Substitutions in a minibinder against an N-acetyltransferase

The target is an N-acetyltransferase from Bacillota.

Target sequence: METIRLVKEPEKFRAALYDGTEEIGQCTYVDTRPGVWTLDHTIVDPRYGGRGLAGKLVRAVAEMAREAGVKIIPQCSYARVQFDRKPEYADVYEKE

Starting binder sequence: GAMEEVMRVFARELARQLREFGEEAREVIREVLREMRGEFREVFRRYFSGEPGESEEERDERLRRFMFHLMKLLSELRNRVREKLRRRRQ

The two are predicted to dock like this:
Amino acid sequence: METIRLVKEPEKFRAALYDGTEEIGQCTYVDTRPGVWTLDHTIVDPRYGGRGLAGKLVRAVAEMAREAGVKIIPQCSYARVQFDRKPEYADVYEKE
Amino acid sequence: GAMEEVMRVFARELARQLREFGEEAREVIREVLREMRGEFREVFRRYFSGEPGESEEERDERLRRFMFHLMKLLSELRNRVREKLRRRRQ
């Protein structure tokens, strides 16, 4: 049984996943302009694929944006699909 | 092929991160890359070349792992450069 932890790491401009001490995934963003982040990467170690972990990472970054009062341009294709499909992201969705 | 795609994505993301910091950061970026040279070398050593008799499925998995680890190092590079620039501007 594995315990995967999601950790919000704003000092590193990302949310990350860990299995023990091993980093197994991340979702990163950059400060594009005041009040707007660009979510540029979502990647998960292939050994952990198929478990919805990328979605959890995107959700965590969206939560970080809400807490910071900013909006997100979802540049990476996975995040864009999530933002387009799910109403939960509408409040932080910056289309451009 | 698949290896060329990995390297193309890596180069594109490295270039994008370098643009984030602007021209005045060029020396800091070079310094951090030098400091991380061993970490990049280890990732290349482990994932760049496959074992003899490797299947196509095994190769594809190896290259996905290669991409994952390269992006991890780029994220660390970005963070180290930001930290060094922050210290220099104080």

Every structure and outcome here is computed rather than measured, with each substitution's effect inferred from how a structure prediction model scores the interface.

1. Q: What does R82M, in the binder's third helix, do to the starting design? A: The mutant ranks worse. R82 rests against the target's F13, and with methionine the model cannot place the binder confidently. Arginine's flat, charged tip may suit that aromatic ring better than a purely hydrophobic group does.

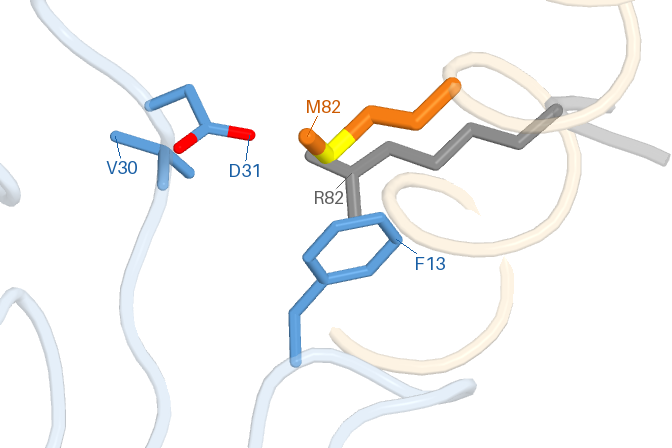
R82M beside target F13, V30 and D31, with the old side chain gray, the new one orange and target residues blue. Each close-up shows one of several predicted models, with close polar atoms joined by dashes; the discussion ignores those that don't recur across predictions.

2. Q: How does F68K, in the middle of the same helix, fare? A: It brings a large predicted loss. F68 covers a patch formed by target I24, G25, I43, V44 and D45, while the lysine mutant has no reliable pose. Burying a charge against this mostly nonpolar surface is probably costly.

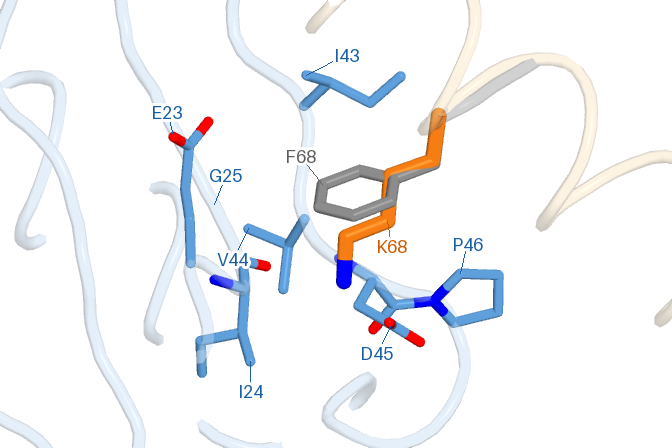
F68K, laid onto the earlier design's pose, near target I24, G25, I43 and V44.

3. Q: What if K72Q puts a neutral amide one turn further along? A: The ranking is about the same, and lysine stays. Both side chains lie against target E23. Glutamine adds a hydrogen bond to it, but the backbone hydrogen bond between binder M71 and target Q26 disappears, so the changes may offset each other.

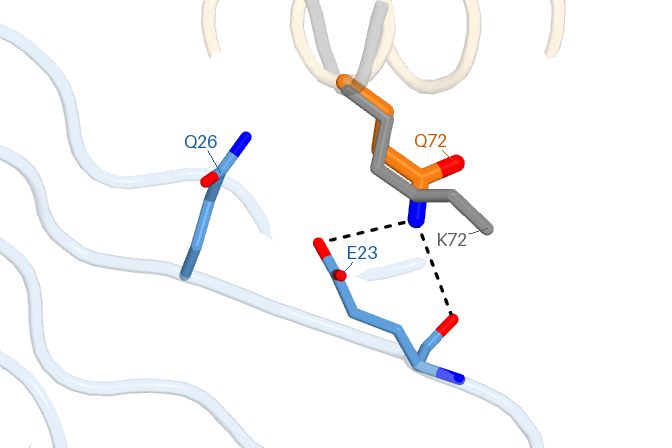
K72Q with target E23 and Q26.

4. Q: What comes of reversing a third-helix charge with R65D? A: This mutant is inferior by the score. R65 leans on target loop residues P46 and R47, despite sharing R47's positive charge. Aspartate would remove that repulsion, yet the binder's placement becomes uncertain, perhaps because the side chain is too short to preserve the packing.

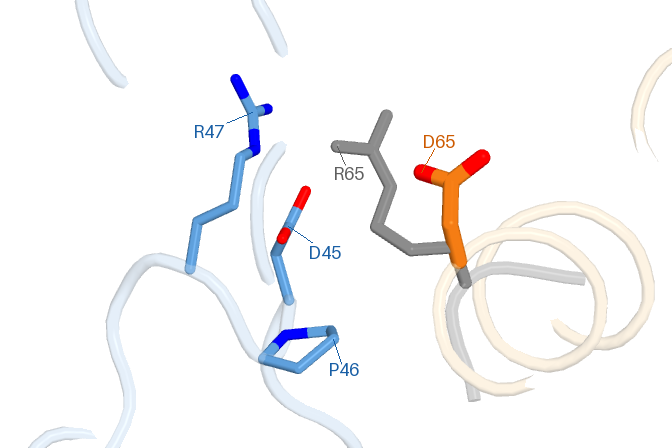
R65D beside target D45, P46 and R47.

5. Q: And a charge reversal in the first helix, R16E? A: The score is essentially unchanged, and R16 is retained. Arginine touches target D40 and forms a salt bridge with it, whereas glutamate finds no steady partner. Binder E13 also ceases to sit near the like-charged D40, which may compensate for the lost bridge.

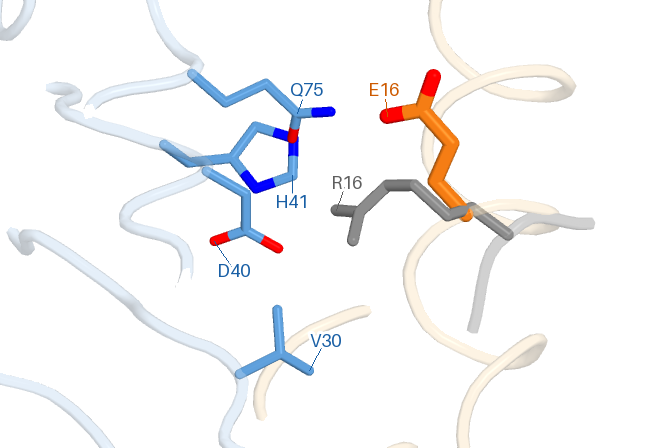
R16E with target V30, D40, H41 and Q75.

6. Q: Where does E13K, also in the first helix, rank? A: It comes out about level with the starting design and is not kept. Like glutamate, lysine contacts and hydrogen-bonds to target H41. The repulsion with target D40 goes, but so does binder R16's packing against D40. This position appears to accept either charge.

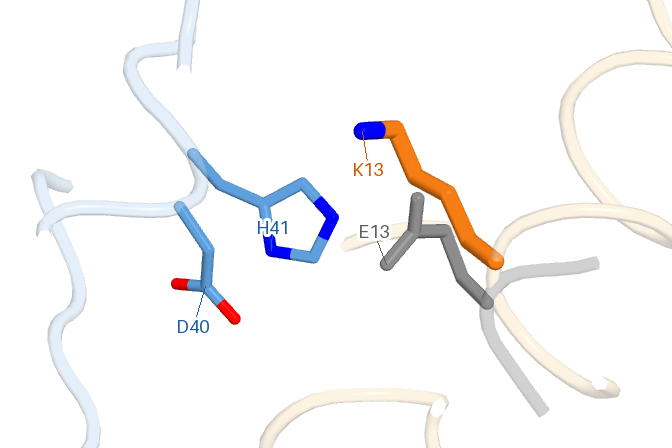
E13K next to target D40 and H41.

7. Q: What happens when K72R exchanges one positive side chain for another? A: The mutant is superior by the score and becomes the best design so far. Arginine sits against target E23 as lysine does, while binder R16 loses its packing on target D40. These contacts do not explain the gain, though arginine's broader charged group may suit the acidic E23 better than lysine or glutamine does.

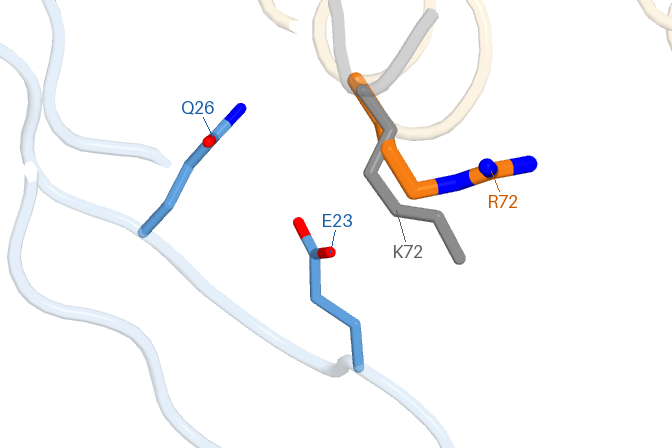
K72R with target E23 and Q26.

8. Q: With K72R carried forward, what does R78T do in the third helix? A: It ranks far worse. In the best design so far, R78 lies against target V30 and forms a salt bridge with target D40. Short, neutral threonine probably can do neither, and the model finds no convincing arrangement for the complex.

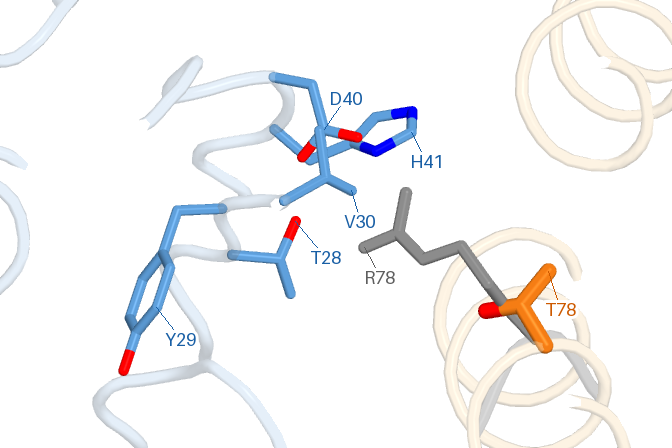
R78T among target T28, V30, D40 and H41.

9. Q: How does a larger aromatic ring, F68W, compare? A: The result is a large predicted loss. Phenylalanine's fit over target I24, G25, I43, V44 and D45 gives way to an uncertain pose. Tryptophan may be too bulky to sit equally well on this patch.

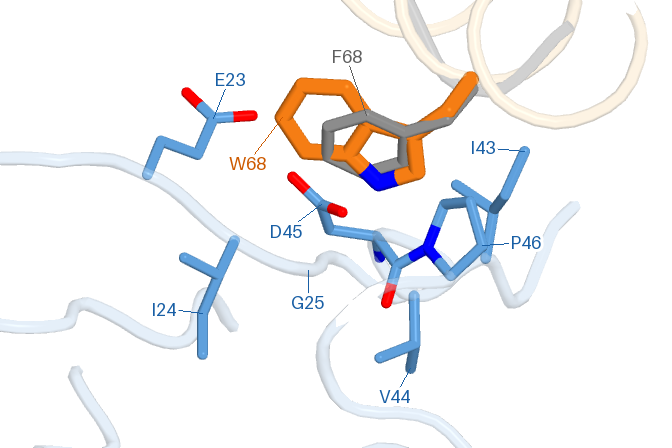
F68W near target I24, G25, I43 and V44.

10. Q: What about an aromatic ring one turn earlier, R65W? A: It is far inferior by the score. In the best design so far, R65 forms a salt bridge with target D45 as well as touching P46 and R47. With tryptophan, the binder is not placed reliably. Together with R65D, this suggests that the position needs both flexible reach and positive charge.

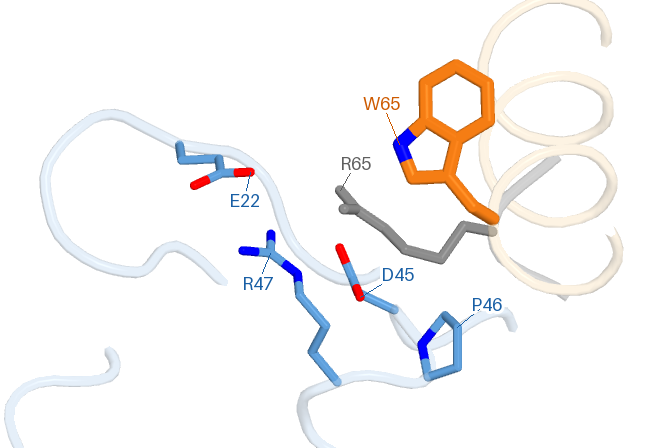
R65W with target E22, D45, P46 and R47.

11. Q: What follows if F68I supplies a branched hydrophobic side chain? A: The mutant ranks far worse, and its pose is uncertain. Isoleucine presumably cannot reproduce the flat face that phenylalanine lays across target G25 and the surrounding strand residues. Hydrophobicity alone seems insufficient here.

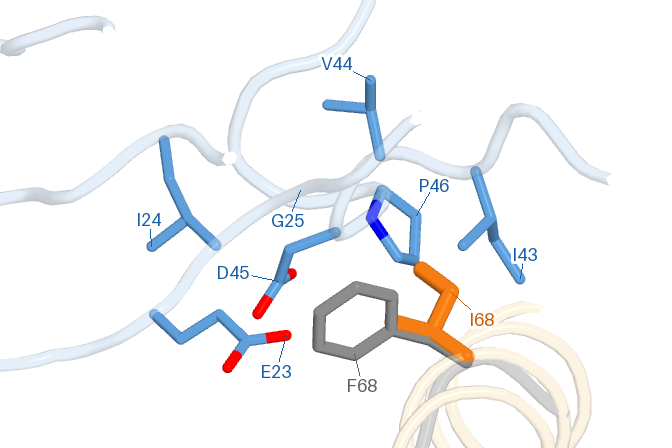
F68I, laid onto the earlier design's pose, near target I24, G25, I43 and V44.

12. Q: How does isoleucine fare further along the helix, in R82I? A: It gives a predicted loss. R82's contact with target F13 is replaced by no dependable pose. Methionine and isoleucine both fall short, which is consistent with an attraction between arginine's charge and the aromatic ring.

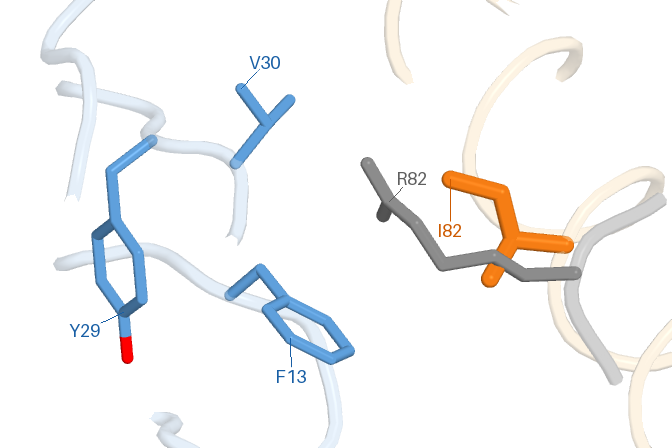
R82I, laid onto the earlier design's pose, with target F13, Y29 and V30.

13. Q: What does E61M, early in the third helix, bring? A: It brings a large predicted gain, and this mutant becomes the best design so far. Glutamate only grazes target P46 and R47, whereas methionine settles against both. Its flexible, nonpolar chain probably suits the proline ring and the hydrocarbon part of the arginine.

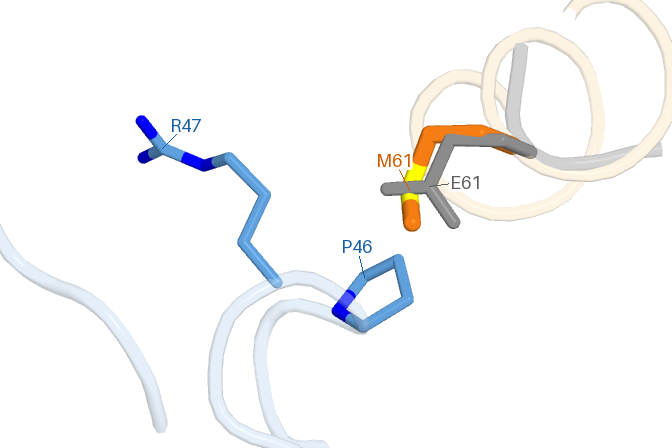
E61M beside target P46 and R47.

14. Q: With E61M/K72R in place, what is the effect of N79K in the third helix? A: The mutant is far inferior by the score. N79 rests on target K12 and hydrogen-bonds to its backbone. Lysine keeps the contact but loses the hydrogen bond, a likely cause of the drop.

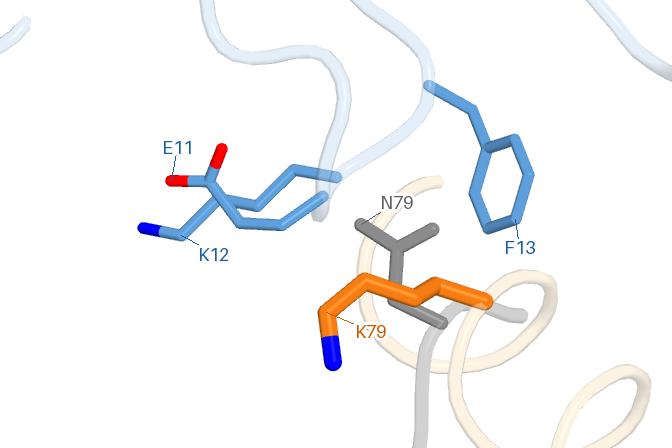
N79K with target E11, K12 and F13.

15. Q: How does F68W fare on this E61M/K72R background? A: It ranks worse. This time tryptophan has a modelled pose, retaining phenylalanine's contacts and also reaching target E23 and P46. The contacts alone do not explain the loss, but the larger ring may fit less comfortably even while touching more of the target.

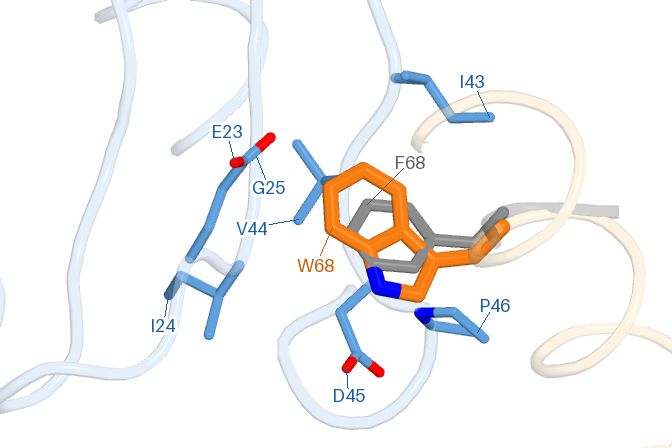
F68W among target E23, I24, G25, I43 and P46.

16. Q: What does a smaller polar side chain, N79S, do? A: It produces a large predicted loss. Serine scarcely reaches target K12, and the hydrogen bond to its backbone is gone. Both a longer and a shorter replacement lose that bond, suggesting that asparagine's length and amide geometry matter.

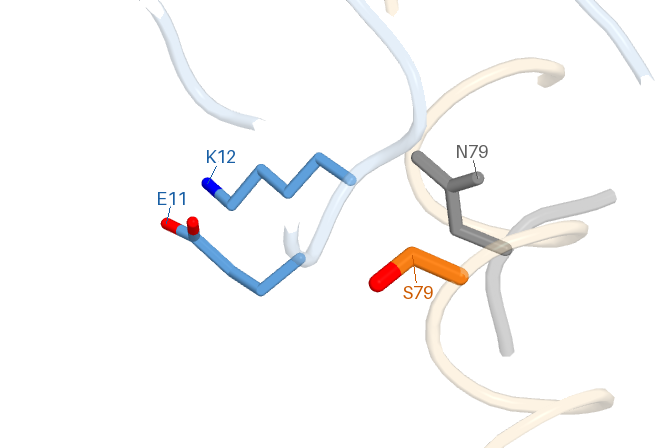
N79S beside target E11 and K12.

The best design overall carries E61M/K72R. It ranks far better than the starting design, and its interface is predicted with confidence.

Final binder sequence: GAMEEVMRVFARELARQLREFGEEAREVIREVLREMRGEFREVFRRYFSGEPGESEEERDMRLRRFMFHLMRLLSELRNRVREKLRRRRQ

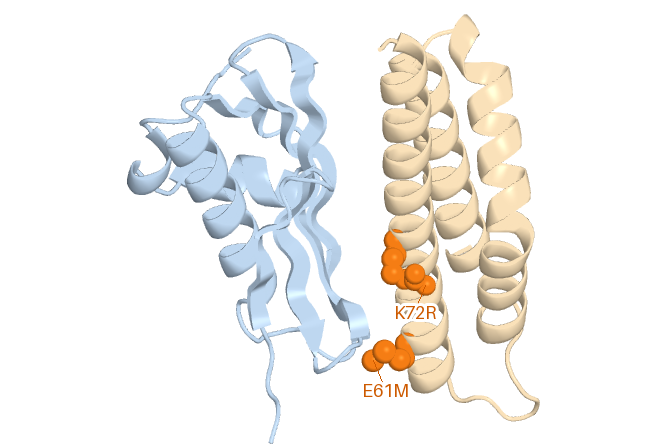
The whole final complex, with the target pale blue, the binder pale orange and the E61M/K72R side chains as orange spheres.

What does this target want from a binder? The predictions favor an interface carried by the binder's third helix, laid across the target's strands and neighboring loops. At its center they favor phenylalanine at binder position 68, over target I24, G25, I43, V44 and D45. They also favor methionine at 61 against target P46 and R47, and asparagine at 79 to reach the backbone of target K12.

Around these, the predictions favor binder arginines: R65 at the target's D45 to R47 loop, R72 at target E23, R78 at target V30 and D40, and R82 at target F13. The first helix seems more tolerant, since reversing the charge at either 13 or 16 changes little.

The substitutions to avoid, by these predictions, are lysine, isoleucine or tryptophan at 68, lysine or serine at 79, and those that trade the long, positive side chain at 65, 78 or 82 for a short or hydrophobic one. The largest predicted gain comes from giving a barely engaged position a nonpolar side chain that packs against the target, while keeping these established contacts in place.